# Designing a nanobody against a Halomonas DUF2591 protein

The target is a DUF2591 domain-containing protein from Halomonas.

Target sequence: MRVRELEGAALDWAVAQVTGIELDIIGMPNGAQHIGLKGRTSDGWPDVYSPSTDWSQGGPLIEQHLIELHTHTGQQYGEHERWYAVCPVSATGARCSLGPTPLVAAMRALVFAKLGAEIDLPEGLK

Starting nanobody, numbered sequentially along the chain: EVQLVESGGGLVQAGDSLRLSCTASGRTSSIADMAWFRQAPGKEREFVSVIRRSDGRTDYADSVRGRFSISADSAKNTVYLQMNSLKPEDTAVYYCAVSKYDVFIDDVEVDDFTHWGQGTQVTVSS

Computed backbone of the complex, before any changes:
Amino acid sequence: MRVRELEGAALDWAVAQVTGIELDIIGMPNGAQHIGLKGRTSDGWPDVYSPSTDWSQGGPLIEQHLIELHTHTGQQYGEHERWYAVCPVSATGARCSLGPTPLVAAMRALVFAKLGAEIDLPEGLK
Amino acid sequence: EVQLVESGGGLVQAGDSLRLSCTASGRTSSIADMAWFRQAPGKEREFVSVIRRSDGRTDYADSVRGRFSISADSAKNTVYLQMNSLKPEDTAVYYCAVSKYDVFIDDVEVDDFTHWGQGTQVTVSS
Repeated sequence: MRVRELEGAALDWAVAQVTGIELDIIGMPNGAQHIGLKGRTSDGWPDVYSPSTDWSQGGPLIEQHLIELHTHTGQQYGEHERWYAVCPVSATGARCSLGPTPLVAAMRALVFAKLGAEIDLPEGLK
Repeated sequence: EVQLVESGGGLVQAGDSLRLSCTASGRTSSIADMAWFRQAPGKEREFVSVIRRSDGRTDYADSVRGRFSISADSAKNTVYLQMNSLKPEDTAVYYCAVSKYDVFIDDVEVDDFTHWGQGTQVTVSS
């Protein structure tokens, strides 16, 4: 699947592949998918891994990887492209990604920079 | 910000040549790489050619190599695409794009480019 198309649990799973955090895929009663931290619970429920929507989780990754955040405001760009993020790869090279939010753009850029433009998703995350 | 305006599209016959231009304006001092992409109906936007502003390095998609030539006039903030031996398969909207970061010239991805023109239509009839 193209990294620029990743969102929600699929994107969060891809971020975990960069960070090495072990996960479980969690189905919710409403049919939504979430990613749980393996072996960690709060109030009897698995701790959710959601760096693409939770600033407390995504923010440290932005800081650690020196990710730049930029608004993307031209009339030709839709709401799904309101932000772009830049993740350095080397002293002279970087990768970019677009997203509807700063965290989505940043997490896509991180995954793109570390894992490439395409990633294989687990069966339950399509 | 950076604004991009493409020109030179039109209707031509197979075997003809056409030259596209793209002029950048606004905050152009930070432009690192300039590229052409194209999108045919029902297809994804695909890479055509790229030129690095600082040293003139270029690359091309395999489908156009030997037929298309990219060049730049750095003083005018303009990139050109000379398209020779046009085929009906070259029919598409052609987009100019820029990156403010050195992309990987030999591994160009659409996601590496953050600012885009509105496109110019090229139609090649048989």

All structures and binding outcomes here are computed predictions, not measurements.

1. Carrying Asp112→Trp in CDR3, the binder is predicted to attach far less firmly than the starting design. The original aspartate forms a salt bridge with target Arg95 and rests against both that residue and target Phe112. With tryptophan, no reliable bound arrangement emerges. The lost charge, the added bulk or both could be responsible, and the starting design remains the current lead.

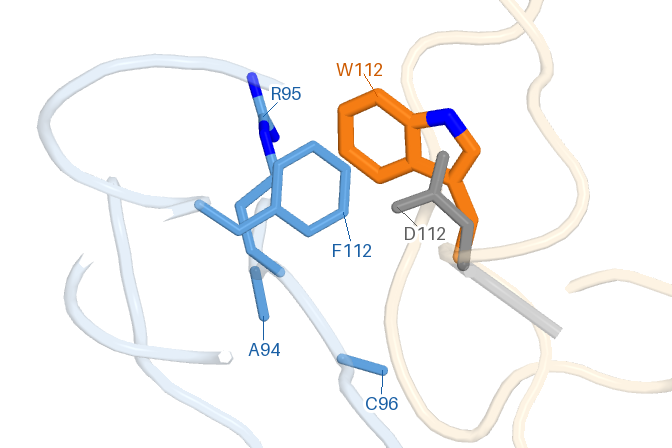
Binder Asp112→Trp near target Ala94, Arg95, Cys96 and Phe112, with the old side chain gray, the new one orange and target residues blue. These views use one predicted model apiece and draw its polar contacts as dashes; the discussion ignores those that don't recur across predictions.

2. For the CDR3 changes Tyr101→Phe/Asp102→Pro/Glu109→Phe, the computed verdict is stabilizing for binding. Phe101 gives up tyrosine's hydrogen bonds to target Glu68 and His70, keeps Val86 and Cys96, and adds Ala94 and Arg95. Where Asp102 only grazed the target, Pro102 forms a backbone-to-backbone hydrogen bond with Ala94. Phe109 trades a salt bridge to target Arg2 for contact with Arg95 and Ala117, while keeping Phe112. Broader packing and backbone pairing may outweigh the lost polar bonds, though no single change can take the credit. All three carry forward.

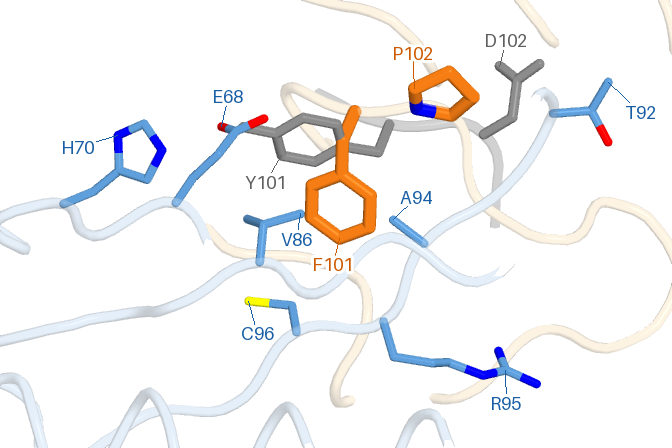
Binder Tyr101→Phe/Asp102→Pro with target Glu68, His70, Val86, Thr92, Ala94, Arg95 and Cys96.

3. Here's the takeaway for Ala32→Tyr: predicted binding improves. Neither side chain at this CDR1 position makes lasting contact with the target, but binder Asp112 gains a hydrogen bond to the backbone of target Cys96. Tyrosine might help position CDR3 indirectly, although the contacts don't show how. Tyr32 joins the current lead.

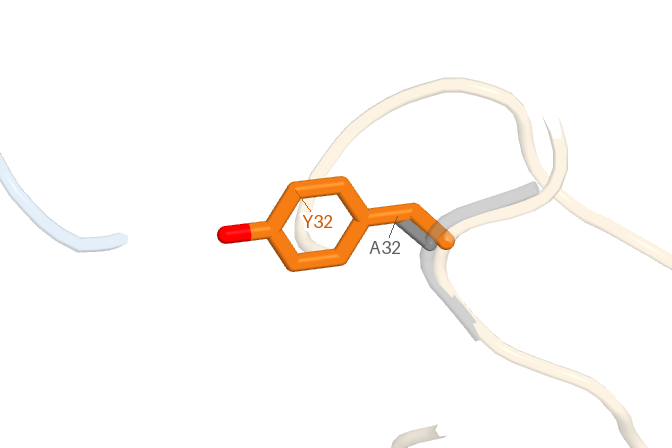
Binder Ala32→Tyr, with no target residue near enough to draw.

4. The Asp107→Asn/His115→Ser variant is expected to associate far less readily than the current lead. In CDR3, Asn107 keeps a backbone hydrogen bond to target Arg95 but lacks the charge for aspartate's salt bridge. Ser115 loses histidine's packing against target Tyr84 and merely brushes Tyr77. The bond from binder Asp112 to target Cys96 also disappears. Any of these losses could matter, and neither change is kept.

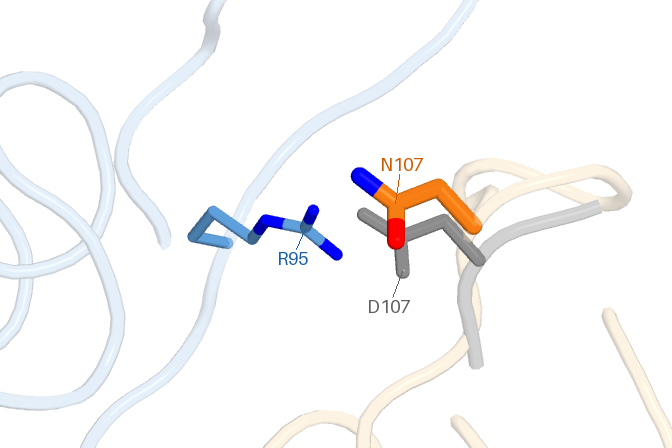
Binder Asp107→Asn beside target Arg95.

5. With Arg52→Ser/Asp112→Arg, the binder is predicted to hold the target far less firmly, and it cannot be placed with confidence. In the current lead, Arg52 of CDR2 only skims target Thr92, while Asp112 engages target Arg95 and Cys96. Putting a positive charge beside Arg95 is a plausible problem, but this trial doesn't separate the two changes. Both are dropped.

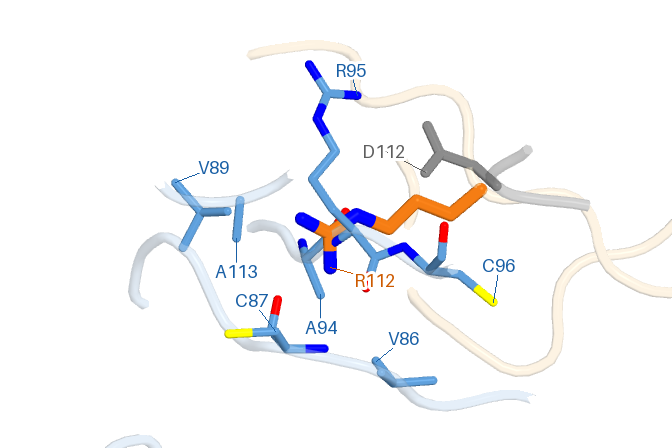
Binder Asp112→Arg overlaid on the earlier design's pose, near target residues including Val86, Ala94, Arg95 and Cys96.

6. For Phe101→Val/Asp107→Val, the modelled verdict is strongly destabilizing for binding. Val101 still touches target Val86, Ala94 and Cys96 but no longer reaches Arg95, and Val107 loses both of aspartate's bonds to that arginine. Binder Pro102 also loses its backbone bond to target Ala94. New packing elsewhere, including binder Lys100 against target Tyr84, apparently cannot compensate. The current lead stands.

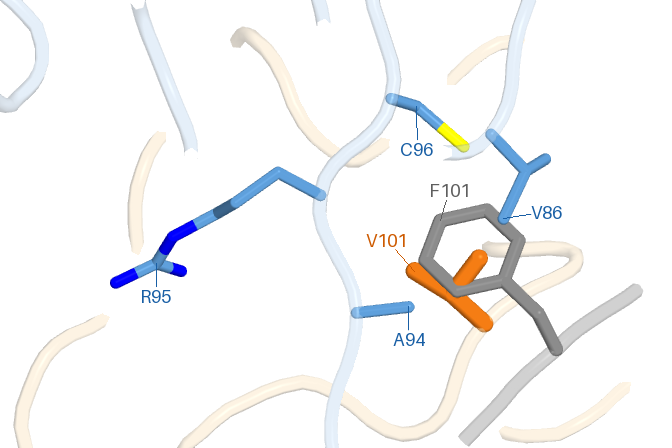
Binder Phe101→Val with target Val86, Ala94, Arg95 and Cys96.

7. The takeaway for Asp112→Glu is that predicted binding deteriorates sharply. Glutamate keeps the negative charge and adds just one methylene group, yet the variant has no dependable bound structure. Charge alone therefore seems insufficient. Aspartate's shorter reach probably lets it meet target Arg95 and the Cys96 backbone together, and it stays in the current lead.

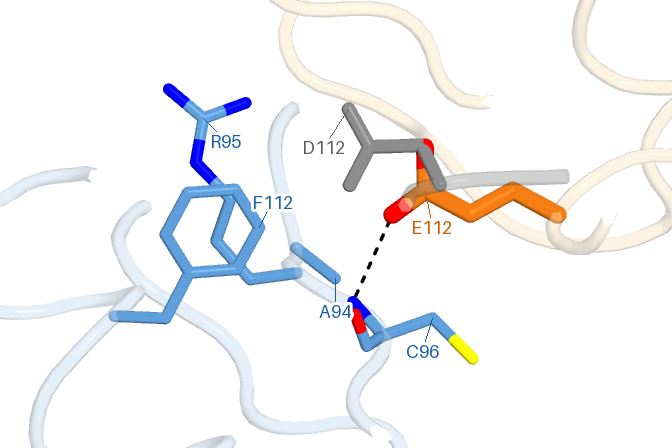
Binder Asp112→Glu near target Ala94, Arg95, Cys96 and Phe112.

8. The Asp111→Ser variant is predicted to associate less readily than the current lead. This CDR3 aspartate forms a salt bridge with target Arg4 and lies against target Phe112, both in helices. Small, neutral serine loses the bridge and only grazes target Cys96 and Phe112. Next door, binder Asp112 loses its hydrogen bond to Cys96, so the cost may extend beyond one charge pair. Asp111 stays.

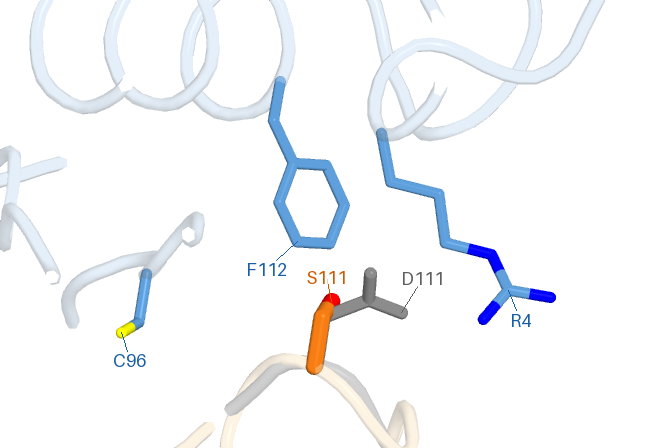
Binder Asp111→Ser with target Arg4, Cys96 and Phe112.

9. Carrying Arg52→Tyr/Pro102→Ser/Asp112→Tyr, the binder is expected to attach far less firmly. No trustworthy complex emerges, so the new contacts are unknown. The changes remove Arg52 from the fringe near target Thr92, the rigid proline that pairs with target Ala94, and the aspartate facing target Arg95. Earlier single changes suggest that losing Asp112 could be enough, though the others may contribute. None is kept.

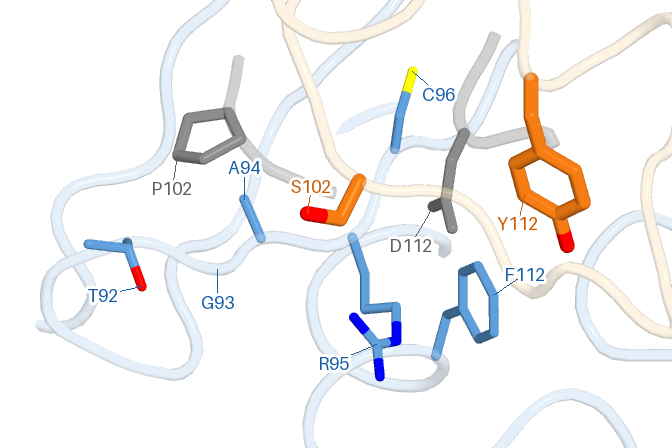
Binder Pro102→Ser/Asp112→Tyr beside target Thr92 through Cys96 and Phe112.

10. On Phe101→Trp/Asp111→Thr/Thr114→Val, the computed verdict is heavily destabilizing, and the binder's placement becomes uncertain. Tryptophan may crowd the space around target Val86 and Cys96, while threonine cannot replace the salt bridge to target Arg4. Binder Thr114, also in CDR3, had a backbone hydrogen bond to target His72 and leaned on Tyr84. The effects can't be untangled, and the current lead is unchanged.

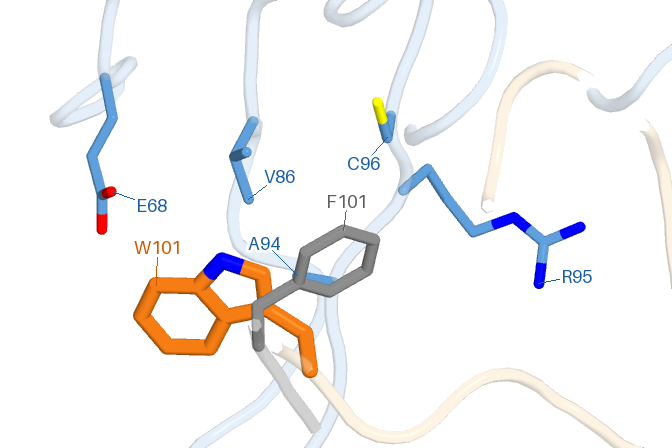
Binder Phe101→Trp with target Glu68, Val86, Ala94, Arg95 and Cys96.

11. Here's the takeaway for Asp33→Tyr/Phe109→Glu: modelled binding deteriorates greatly. Position 33 in CDR1 has no persistent target contact either way. Back at its starting identity, Glu109 touches target Phe112 but loses Arg95 and Ala117, without recovering the old bridge to Arg2. That fits a preference for a ring here, although an indirect effect of Tyr33 remains possible. Both changes are discarded.

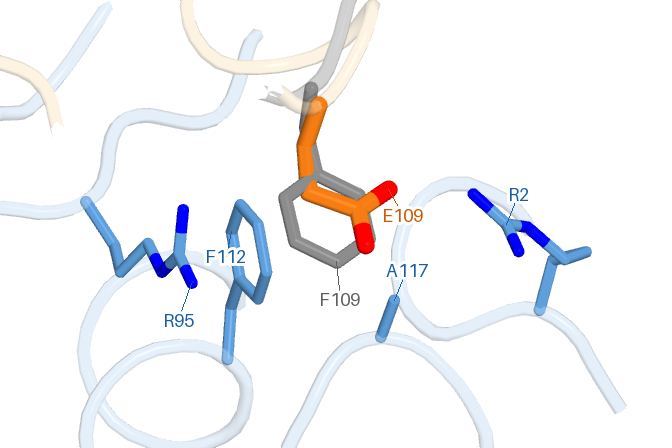
Binder Phe109→Glu with target Arg2, Arg95, Phe112 and Ala117.

12. The Pro102→Phe/Phe104→Tyr/Phe109→Val variant is predicted to associate much less readily than the current lead. Phe102 keeps the backbone bond to target Ala94 but loses proline's packing with Thr92. Tyr104, also in CDR3, covers the same target residues as before: Val89, Gly93, Ala94 and Arg95. The smaller Val109 reaches only target Phe112. Reduced packing is a reasonable explanation, but the new hydroxyl at 104 isn't cleared. Nothing carries forward.

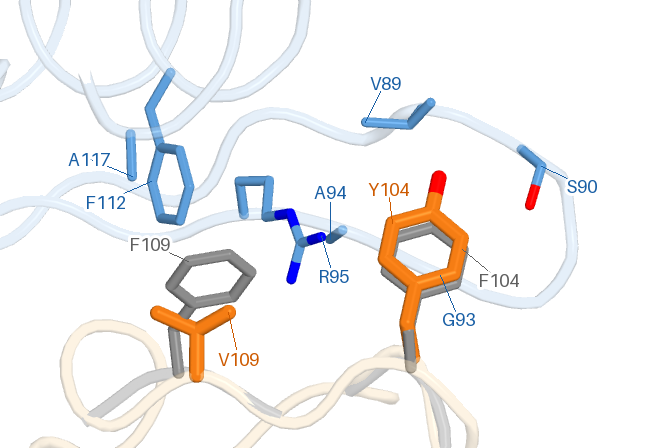
Binder Phe104→Tyr/Phe109→Val among target residues including Val89, Gly93, Arg95, Phe112 and Ala117.

13. With Phe109→Tyr, the binder is expected to attach about as firmly as the current lead. Both rings sit against target Arg95, Phe112 and Ala117. This suggests that the aromatic surface does the work, while the hydroxyl is tolerated without a clear benefit. Phe109 stays.

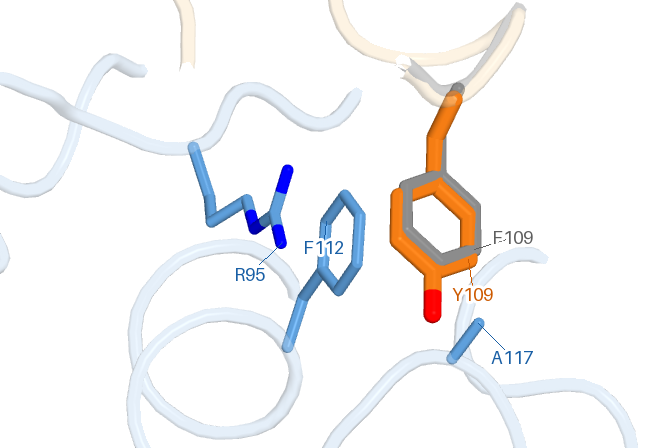
Binder Phe109→Tyr beside target Arg95, Phe112 and Ala117.

14. For Phe104→Leu/Asp111→Val, the predicted verdict is strongly destabilizing for binding, with no convincing bound arrangement. Leucine is hydrophobic but may not match a flat ring's fit over target Val89 and Gly93 through Arg95. Valine cannot form a salt bridge with target Arg4. Since replacing Asp111 alone already carries a predicted cost, leucine's share is unclear. Neither change is kept.

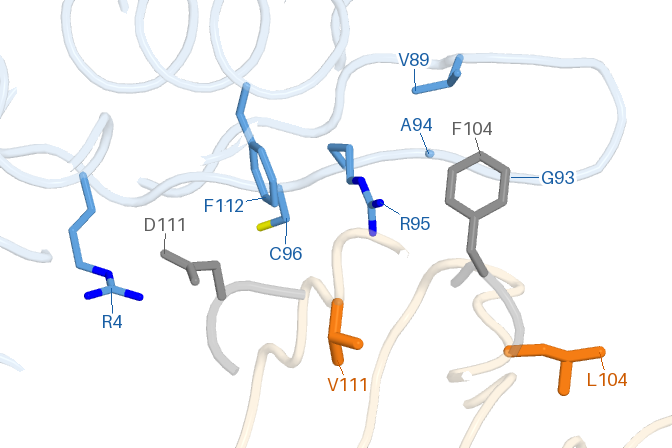
Binder Phe104→Leu/Asp111→Val overlaid on the earlier design's pose, with target residues including Arg4, Val89, Arg95 and Phe112.

15. The takeaway for Arg52→Ile/Phe109→Gly is that computed binding falls steeply. Ile52 loses a faint contact with target Thr92, and glycine has no side chain to offer target Arg95, Phe112 or Ala117. The hydrogen bonds from binder Pro102 and Asp112 to the target backbone vanish too. Removing the ring may loosen the wider loop, though Ile52 could also play a part. The current lead stands.

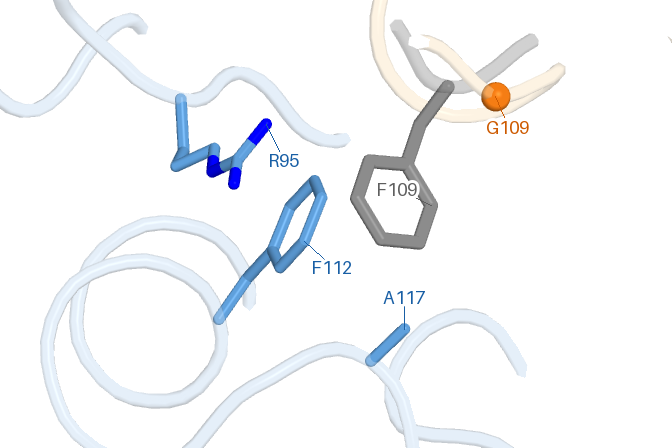
Binder Phe109→Gly with target Arg95, Phe112 and Ala117.

16. The Pro102→Leu/Val103→Thr variant is predicted to associate more readily than the current lead. Leu102 preserves both the packing against target Thr92 and the backbone bond to Ala94, so neither requires proline. Its CDR3 neighbor Thr103 lightly touches target Thr92, Gly93 and Ala94, where valine brushed only Thr92. Binder Asp112 also gains packing against target Arg95. A snugger fit is plausible, but these small shifts don't reveal which change helps. Both carry forward.

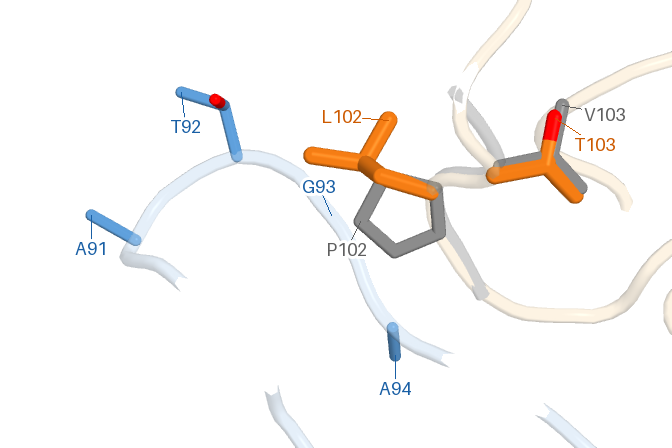
Binder Pro102→Leu/Val103→Thr beside target Ala91, Thr92, Gly93 and Ala94.

17. Carrying Thr103→Arg, the binder is expected to attach less firmly. Arginine makes the same glancing contacts as threonine, but binder Phe104 loses its packing with target Ala94, and binder Asp107 loses its backbone hydrogen bond to target Arg95. The long, positive side chain may unsettle nearby parts of the loop. Thr103 stays.

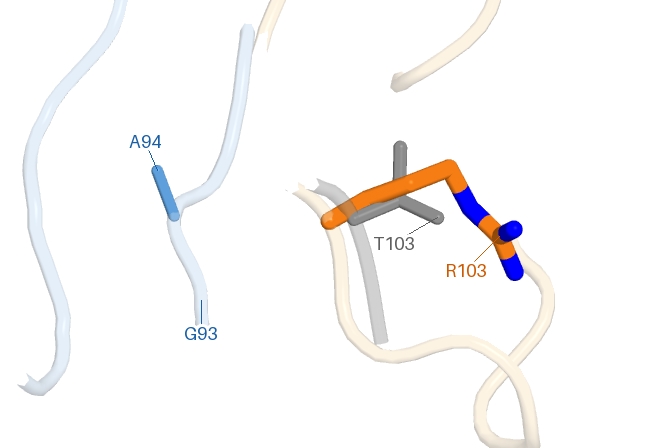
Binder Thr103→Arg near target Gly93 and Ala94.

The best design overall comes from trial 16 and differs from the start by Ala32→Tyr/Tyr101→Phe/Asp102→Leu/Val103→Thr/Glu109→Phe. Its predicted binding is far better than the starting nanobody's. The interface is modelled with confidence and also includes a salt bridge from framework Glu44 to target Arg2.

Final sequence: EVQLVESGGGLVQAGDSLRLSCTASGRTSSIYDMAWFRQAPGKEREFVSVIRRSDGRTDYADSVRGRFSISADSAKNTVYLQMNSLKPEDTAVYYCAVSKFLTFIDDVFVDDFTHWGQGTQVTVSS

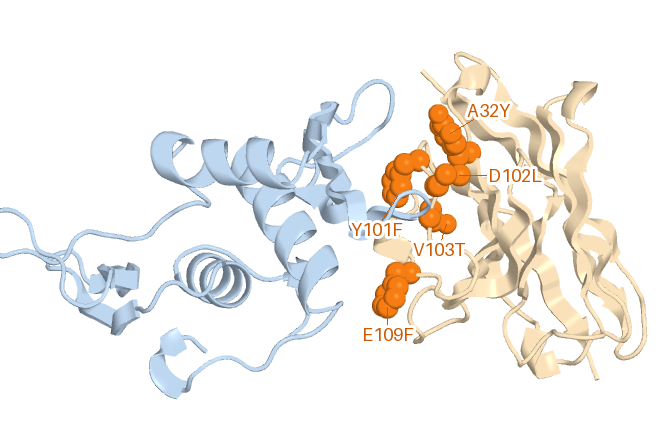
The whole final complex, with the target pale blue, the binder pale orange and side chains that differ from the start as orange spheres.

What does this target want from a binder? The predictions favor a CDR3 that surrounds target Arg95 with aromatic rings and negative charges while hydrogen bonding to the backbone on either side of it. Binder Asp112 is the clearest requirement, since even glutamate fares far worse. Asp107 supplies another salt bridge to that arginine, though it is never tested alone, and Asp111 pairs with target Arg4.

For packing, the predictions favor phenylalanine at binder positions 101 and 104 and either phenylalanine or tyrosine at 109, although the alternatives that fare poorly all come with other changes. Leu102 and Thr103 together suit the stretch from target Thr92 to Ala94, while binder Thr114 and His115 rest against target Tyr84. Binder Tyr32 helps without steady contact of its own.

The changes to avoid, by these predictions, are replacing Asp112, neutralizing the other interface aspartates, shrinking the rings and putting arginine at 103. Closely related side chains are not always interchangeable here, because reach and shape appear to matter alongside charge.